# Side-chain requirements of a nanobody interface with Thermus PilW

The target is the competence protein PilW from Thermus, possibly a single domain of it: MAEKGLRLSGTLLGPVSVAILESKEGYLVVPAGSPIPGTEAVVRQVEEGSVTLALKEETLNLSLVQAGGGQ

The starting binder is a nanobody of 120 residues: QVQLVESGGGMVQPGGSLRLSCAASGFTEDVVWSSWVRRAPGKGPEWVSYIQKIEDAIIYADSVKGRFTISRDNAKNTLYLQMNSLKPEDTALYYCARISIRRGRPRLYWGQGTQVTVSS

In silico complex, binder last:
Amino acid sequence: MAEKGLRLSGTLLGPVSVAILESKEGYLVVPAGSPIPGTEAVVRQVEEGSVTLALKEETLNLSLVQAGGGQ
Amino acid sequence: QVQLVESGGGMVQPGGSLRLSCAASGFTEDVVWSSWVRRAPGKGPEWVSYIQKIEDAIIYADSVKGRFTISRDNAKNTLYLQMNSLKPEDTALYYCARISIRRGRPRLYWGQGTQVTVSS
């Protein structure tokens, strides 16, 4: 994930919950249950400020550390 | 004022076809994601298909691959969903949804939906 320059930029929880990833080419929006384009990873779960990914047989968790920063 | 209006729903028999449209107006922000989402009776929302701004990449849910086709006409600011080989399990309220991002802030927009009913 980091090797491809993708980082978790945000999450939206709503009628469909999505992970928002930032790359050099712009924003990539991936709903829960969808593969991440250009990778072998699948977004399994989206929560406020975090996502769970499946990559082959591994489970990865990405978080927005200190999202909002108290401001 | 951003507005999304879906149309084209109706009643069809199994095996039938429908074409949904989603007309958008009032958009002044950069749209990064356009999609169709459905809500079947007694179920939560399920994404059906979407188009990414990056490379215009298109993704379909496994349940609709080969039967549904998403497309858009940027000149008319309209998103389409061609639905073929419809099944009773495709019965749902279909919404179009868009995400724009301005100054790093994502915003989700969605319409009131159009009803699709597949029944003999």

The target site combines strand residues, including L12, V18, I20, Y27, L28 and V29, with loops around P15, E25 and P31 to P37. The nanobody covers this largely nonpolar surface with its three complementarity-determining regions (CDRs) and part of its framework. Numbering is sequential along each chain and follows no antibody scheme. Residues belong to the binder unless marked as the target's.

All structures and effects on binding are computational judgements, and none is measured. Each mutant is built from and compared with the best design so far, called the reference.

## CDR1 and the middle of CDR3

Introduced into the binder, W33E gives a predicted affinity that is severely compromised. W33 lies against target V18, V29 and P31 and hydrogen-bonds to the backbone of target V29. The mutant cannot be placed reliably on the target, so its contacts are unknown, but a charged carboxylate is probably a poor substitute for an indole on this nonpolar patch.

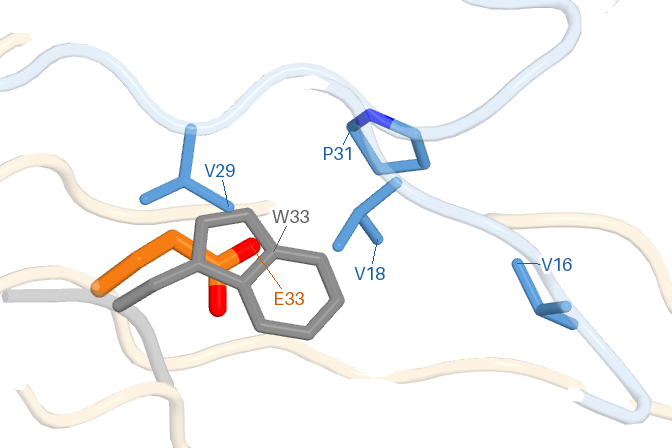
W33E is shown with target V16, V18, V29 and P31, with the old side chain in gray, the new one in orange and target residues in blue. The close-ups each come from a single predicted structure, whose polar contacts are dashed; the discussion ignores those that don't recur across predictions.

Binding is next evaluated for G104R, which helps in the prediction and becomes the reference. Both glycine and arginine only graze target Y27. Elsewhere, W33 gains target V16, and Y95 meets target P15 and hydrogen-bonds to its backbone. The benefit may be indirect, arising from a less flexible CDR3 once glycine is replaced.

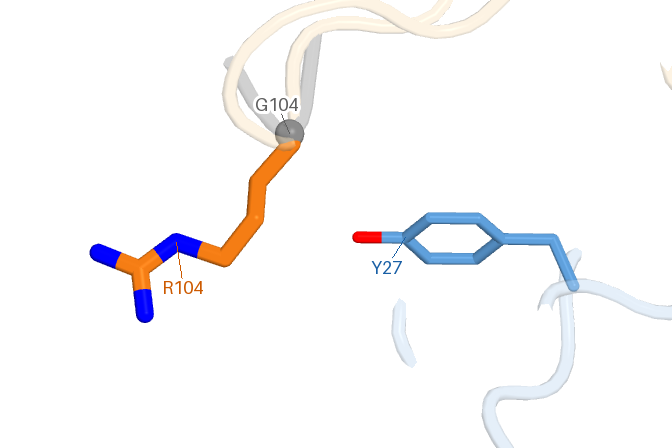
G104R is shown beside target Y27.

I101L is classed as reducing predicted affinity. Leucine keeps the contact with target Y27, but W33 loses target V16 and I54 loses target E25. Since the two side chains are isomers, shape is a likelier cause than hydrophobicity.

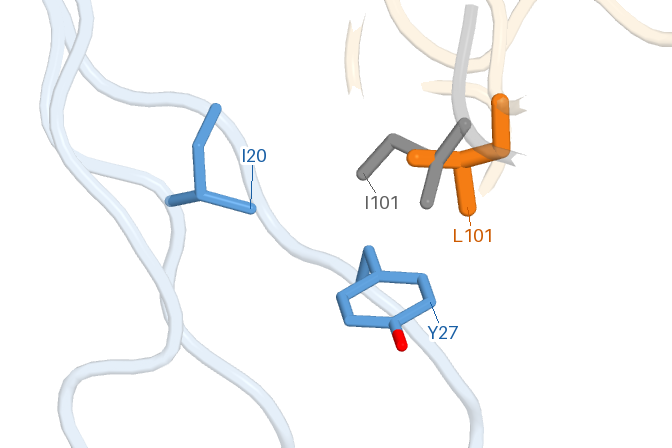
I101L is shown with target I20 and Y27.

## The CDR2 face

Modelled binding by the Q52N mutant resembles that of the reference, which keeps Q52. The shorter amide still touches target L28 and V29 and preserves the hydrogen bond to the latter's backbone. A57 and I59 gain target P37, perhaps offsetting the lost contacts of W33 with target V16 and Y95 with target P15.

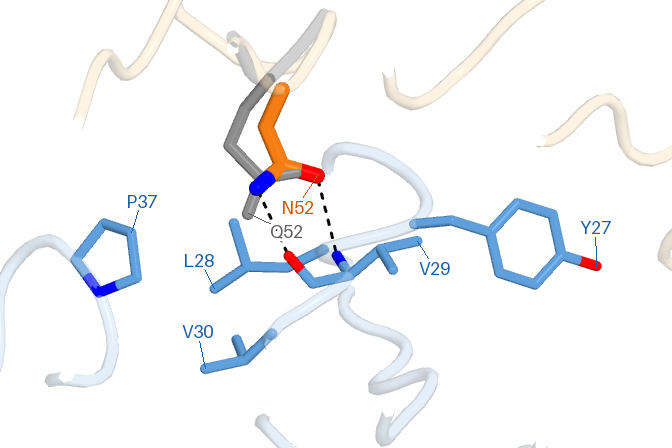
Q52N is shown with target Y27, L28, V29, V30 and P37.

Y50Q leaves the binder with a far lower expected affinity. Glutamine retains tyrosine's contact with target P31 and a hydrogen bond to target S34, but no longer fits closely against that serine. Among other shifts, W33 loses its hydrogen bond to target V29 and W47 loses target G33. A hydrogen bond at position 50 apparently cannot substitute for the ring.

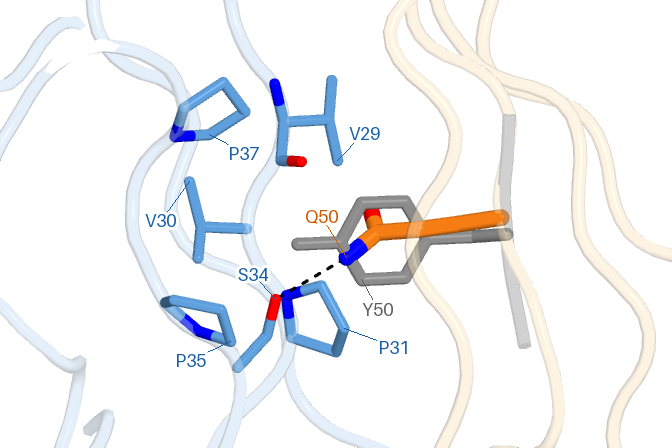
Y50Q is shown with target P31, S34 and their neighbours.

## The base of CDR3 and the neighbouring loops

On evaluation, L108M helps computed binding and joins G104R in the reference. Leucine touches target V16, whereas methionine reaches target V18 and W110 takes up target V16. The flexible, unbranched chain may fit this nonpolar surface better, even though W33 loses target V16 and Y95 releases target P15.

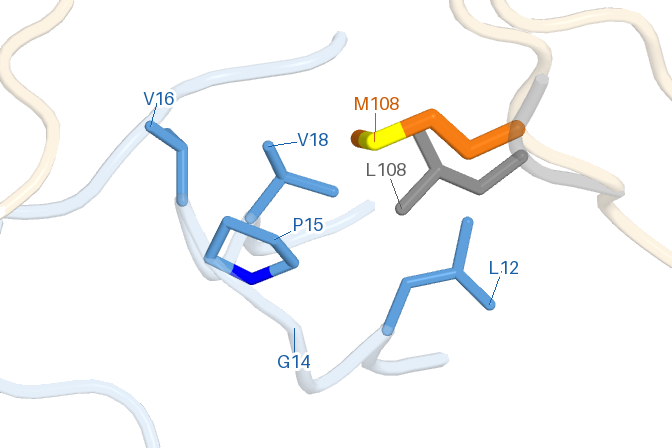
L108M is shown with target L12, G14, P15, V16 and V18.

The combination of W33M, I54L and R107K is predicted to be affinity-reducing. M33 touches only target V29, giving up target V18, target P31 and the backbone hydrogen bond. L54 exchanges target G26 and Y27 for target L28, while position 107 stays marginal to target L12. Loss of the indole is a plausible cause, but the mutations are not separated here.

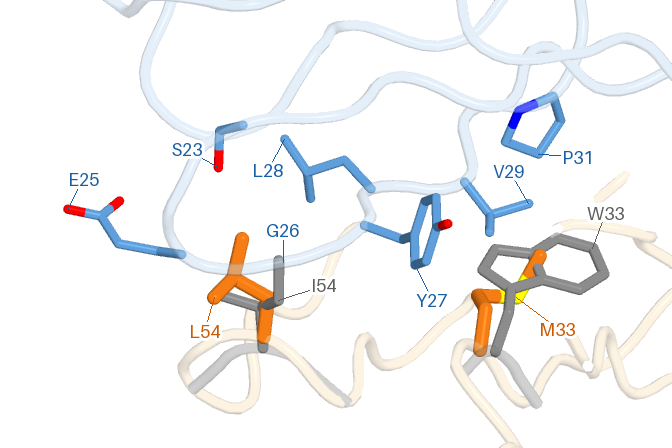
I54L and W33M are shown with target S23, E25 to V29, and P31.

Predicted binding by the mutant carrying V32W, I54Y and M108W is close to that of the reference, and none of the three is kept. W32 reaches target G26 and Y27, which position 54 gives up as tyrosine. W108 spans target L12, V16 and V18 and hydrogen-bonds to the backbone of target L13, while W110 loses target V16. Gains and losses may cancel, leaving no net benefit from the added bulk.

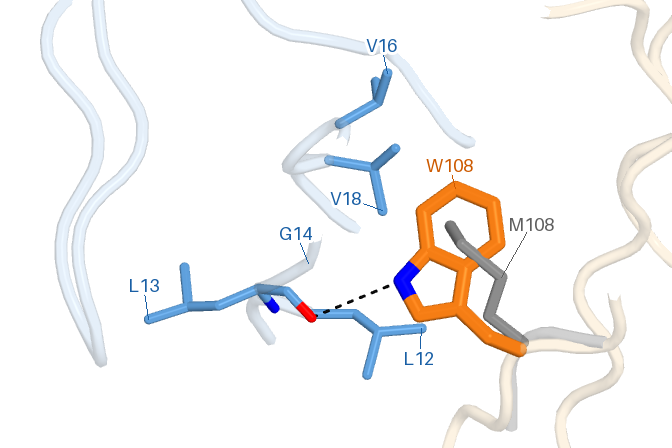
M108W is shown with target L12, L13, G14, V16 and V18.

## CDR3 against target Y27

Introduced into the reference that now carries M108, I101L again compromises predicted affinity. Either side chain rests on target Y27 and nothing else shifts, so the contacts do not explain the loss.

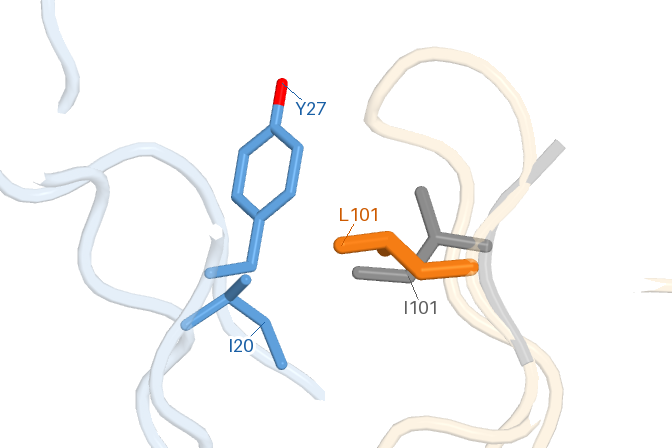
I101L is shown near target I20 and Y27.

I101T, evaluated at the same position, greatly hurts modelled binding. Threonine still meets target Y27, but P106 loses target L12. It shares isoleucine's beta branch yet is smaller and polar, which suggests that branching is insufficient without nonpolar bulk.

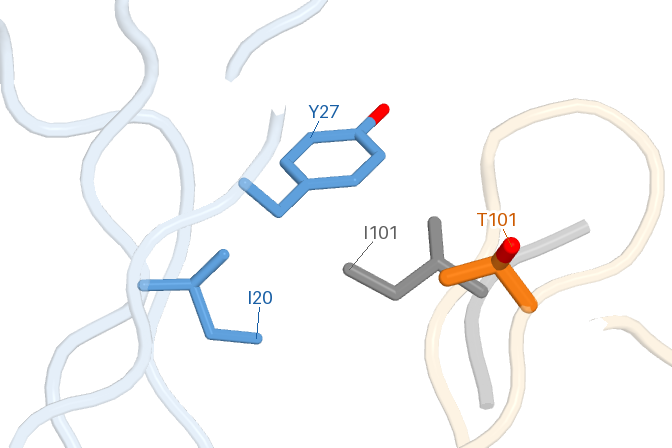
I101T is shown with target I20 and Y27.

## CDR2 and CDR3 across the target strands

Together, Y50F, I99V and S100T are computed to be affinity-enhancing, and all enter the reference. F50 stays against target P31 and S34 without tyrosine's hydrogen bond. V99 keeps target L12 and trades target V18 for target V29, which Q52 no longer lies against. Position 100 has no persistent contact before or after. No single mutation can be credited, although the hydroxyl at position 50 appears dispensable.

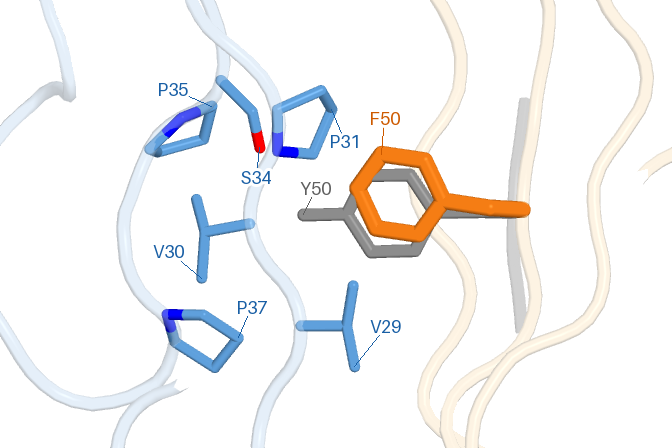
Y50F is shown with target P31, S34 and surrounding residues.

Binding by the I54L mutant is expected to match that of the reference, so I54 stays. Leucine keeps target E25 and L28 but loses target G26 and Y27, suggesting that these particular contacts contribute little.

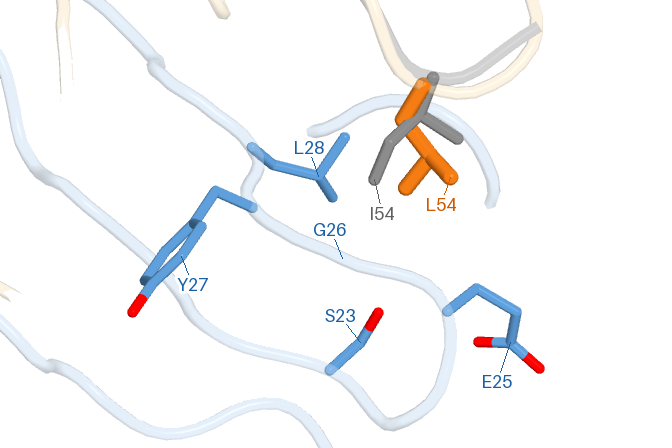
I54L is shown with target S23 and E25 to L28.

Introduced together, W33F, R102G and P106G lower the predicted affinity. F33 keeps target V29 and P31 but loses target V18 and, lacking the indole NH, the hydrogen bond. G106 only brushes target L12 and I20, which proline covers, and position 102 has no stable contact in either form. The smaller ring and a looser CDR3 could both contribute.

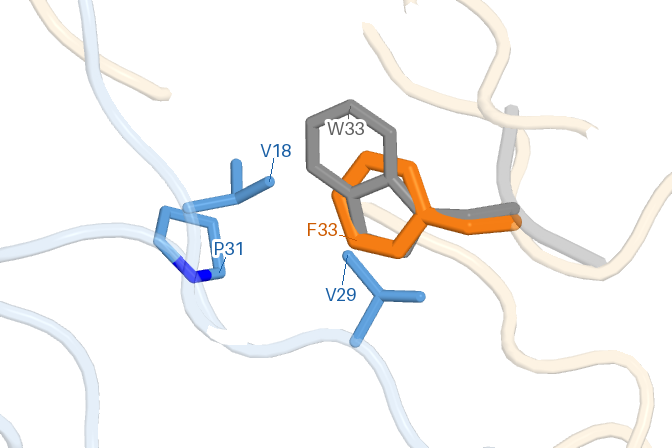
W33F is shown with target V18, V29 and P31.

Evaluation of V99T indicates that it hurts computed binding. Threonine retains target V29 but loses target L12, which M108 picks up. Because valine and threonine are similar in shape, the likely cost is a hydroxyl placed among nonpolar side chains.

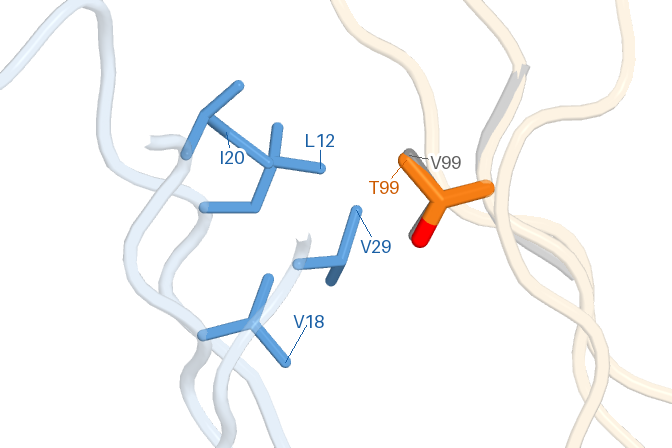
V99T is shown with target L12, V18, I20 and V29.

The set F50Y, I54L and R104K is predicted to be affinity-neutral and is not carried forward. Y50 restores the hydrogen bond to target S34, and L54 again loses target G26 and Y27. In this reference, R104 forms a salt bridge with target E22 while lying near the like-charged target R7, whereas K104 only skims target E22 and Y27. Barring compensation, neither the hydrogen bond nor the salt bridge seems decisive.

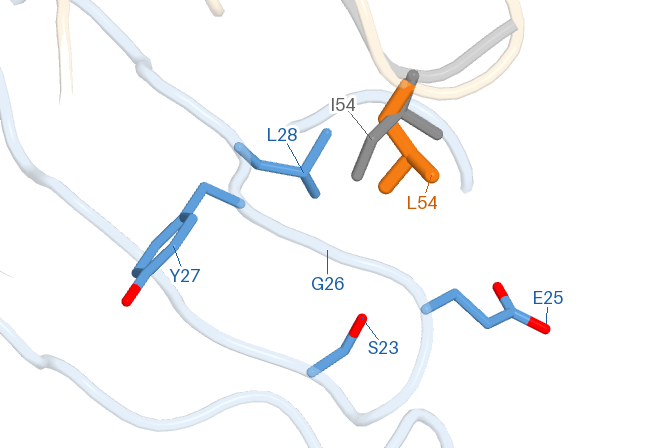
I54L is shown beside target S23, E25, G26, Y27 and L28.

Modelled binding by the R104P mutant resembles that of the reference, which retains arginine. Proline makes no lasting target contact, removing both the salt bridge and the nearby like charge, while I101 gains target I20. This fits the inference that G104R helps mainly by replacing glycine.

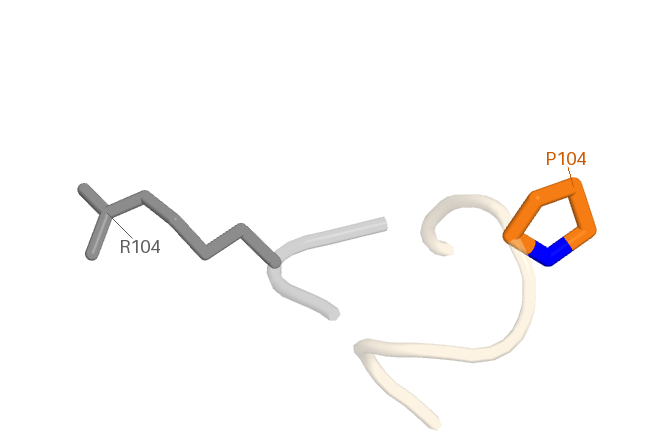
R104P is shown with the old binder laid onto the new pose and no target residue close enough to draw.

F50V gives a predicted affinity that is sharply reduced. Phenylalanine lies against target P31 and S34, whereas valine has no consistent contact with the target. Taken with Y50Q, this suggests that the position needs the reach and flat face of an aromatic ring, a common partner for proline.

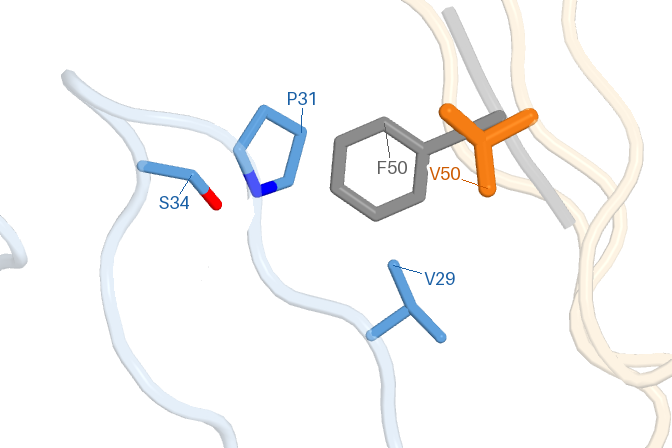
F50V is shown with target V29, P31 and S34.

Binding is evaluated for I101W, which is predicted to hurt it severely. Tryptophan keeps target Y27, adds a hydrogen bond to it and extends to target S9 and I20, so lost contacts cannot explain the result. Alongside leucine and threonine, it points to a position sensitive to exact size and shape.

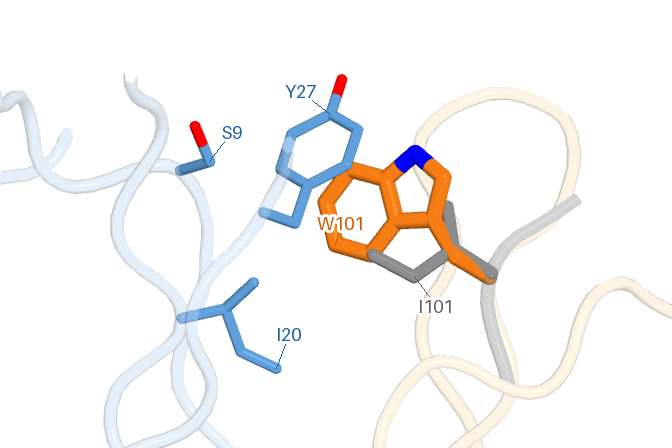
I101W is shown with target S9, I20 and Y27.

## The interface as a whole

The best design carries Y50F, I99V, S100T, G104R and L108M. It is predicted to bind far better than the start, and its interface is modelled with confidence.

Its sequence is: QVQLVESGGGMVQPGGSLRLSCAASGFTEDVVWSSWVRRAPGKGPEWVSFIQKIEDAIIYADSVKGRFTISRDNAKNTLYLQMNSLKPEDTALYYCARVTIRRRRPRMYWGQGTQVTVSS

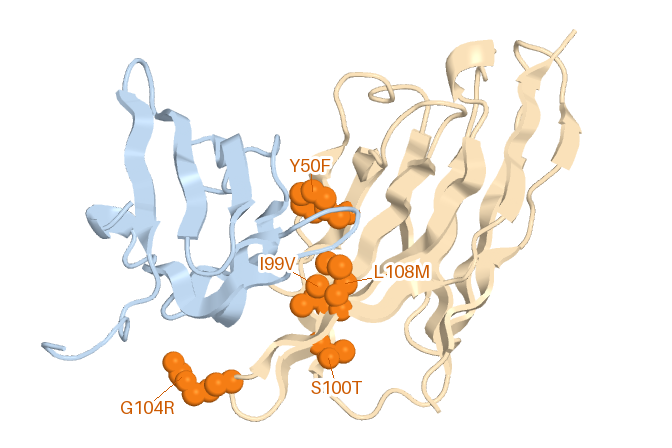
The whole final complex is shown with the target in pale blue, the binder in pale orange and side chains that differ from the start as orange spheres.

The predictions favor closely fitted nonpolar side chains, with positions 33, 50 and 101 carrying the interface. They prefer tryptophan at 33, covering target V18, V29 and P31 and bonding to the backbone; phenylalanine or tyrosine at 50, against target P31 and S34; and isoleucine at 101, against target Y27. A nonpolar residue such as valine at 99 and methionine at 108 support this core. Framework residues V37, P45, W47 and W110 cover the target loops, although no mutant tests them.

Positions 52 and 54 accept conservative replacements, and 104 accepts arginine or proline. The predictions disfavor charge or smaller side chains at 33, loss of the ring at 50, polar residues at 99 or 101, extra bulk at 101, and probably glycine within CDR3. On this target, additional contacts alone do not ensure better predicted binding.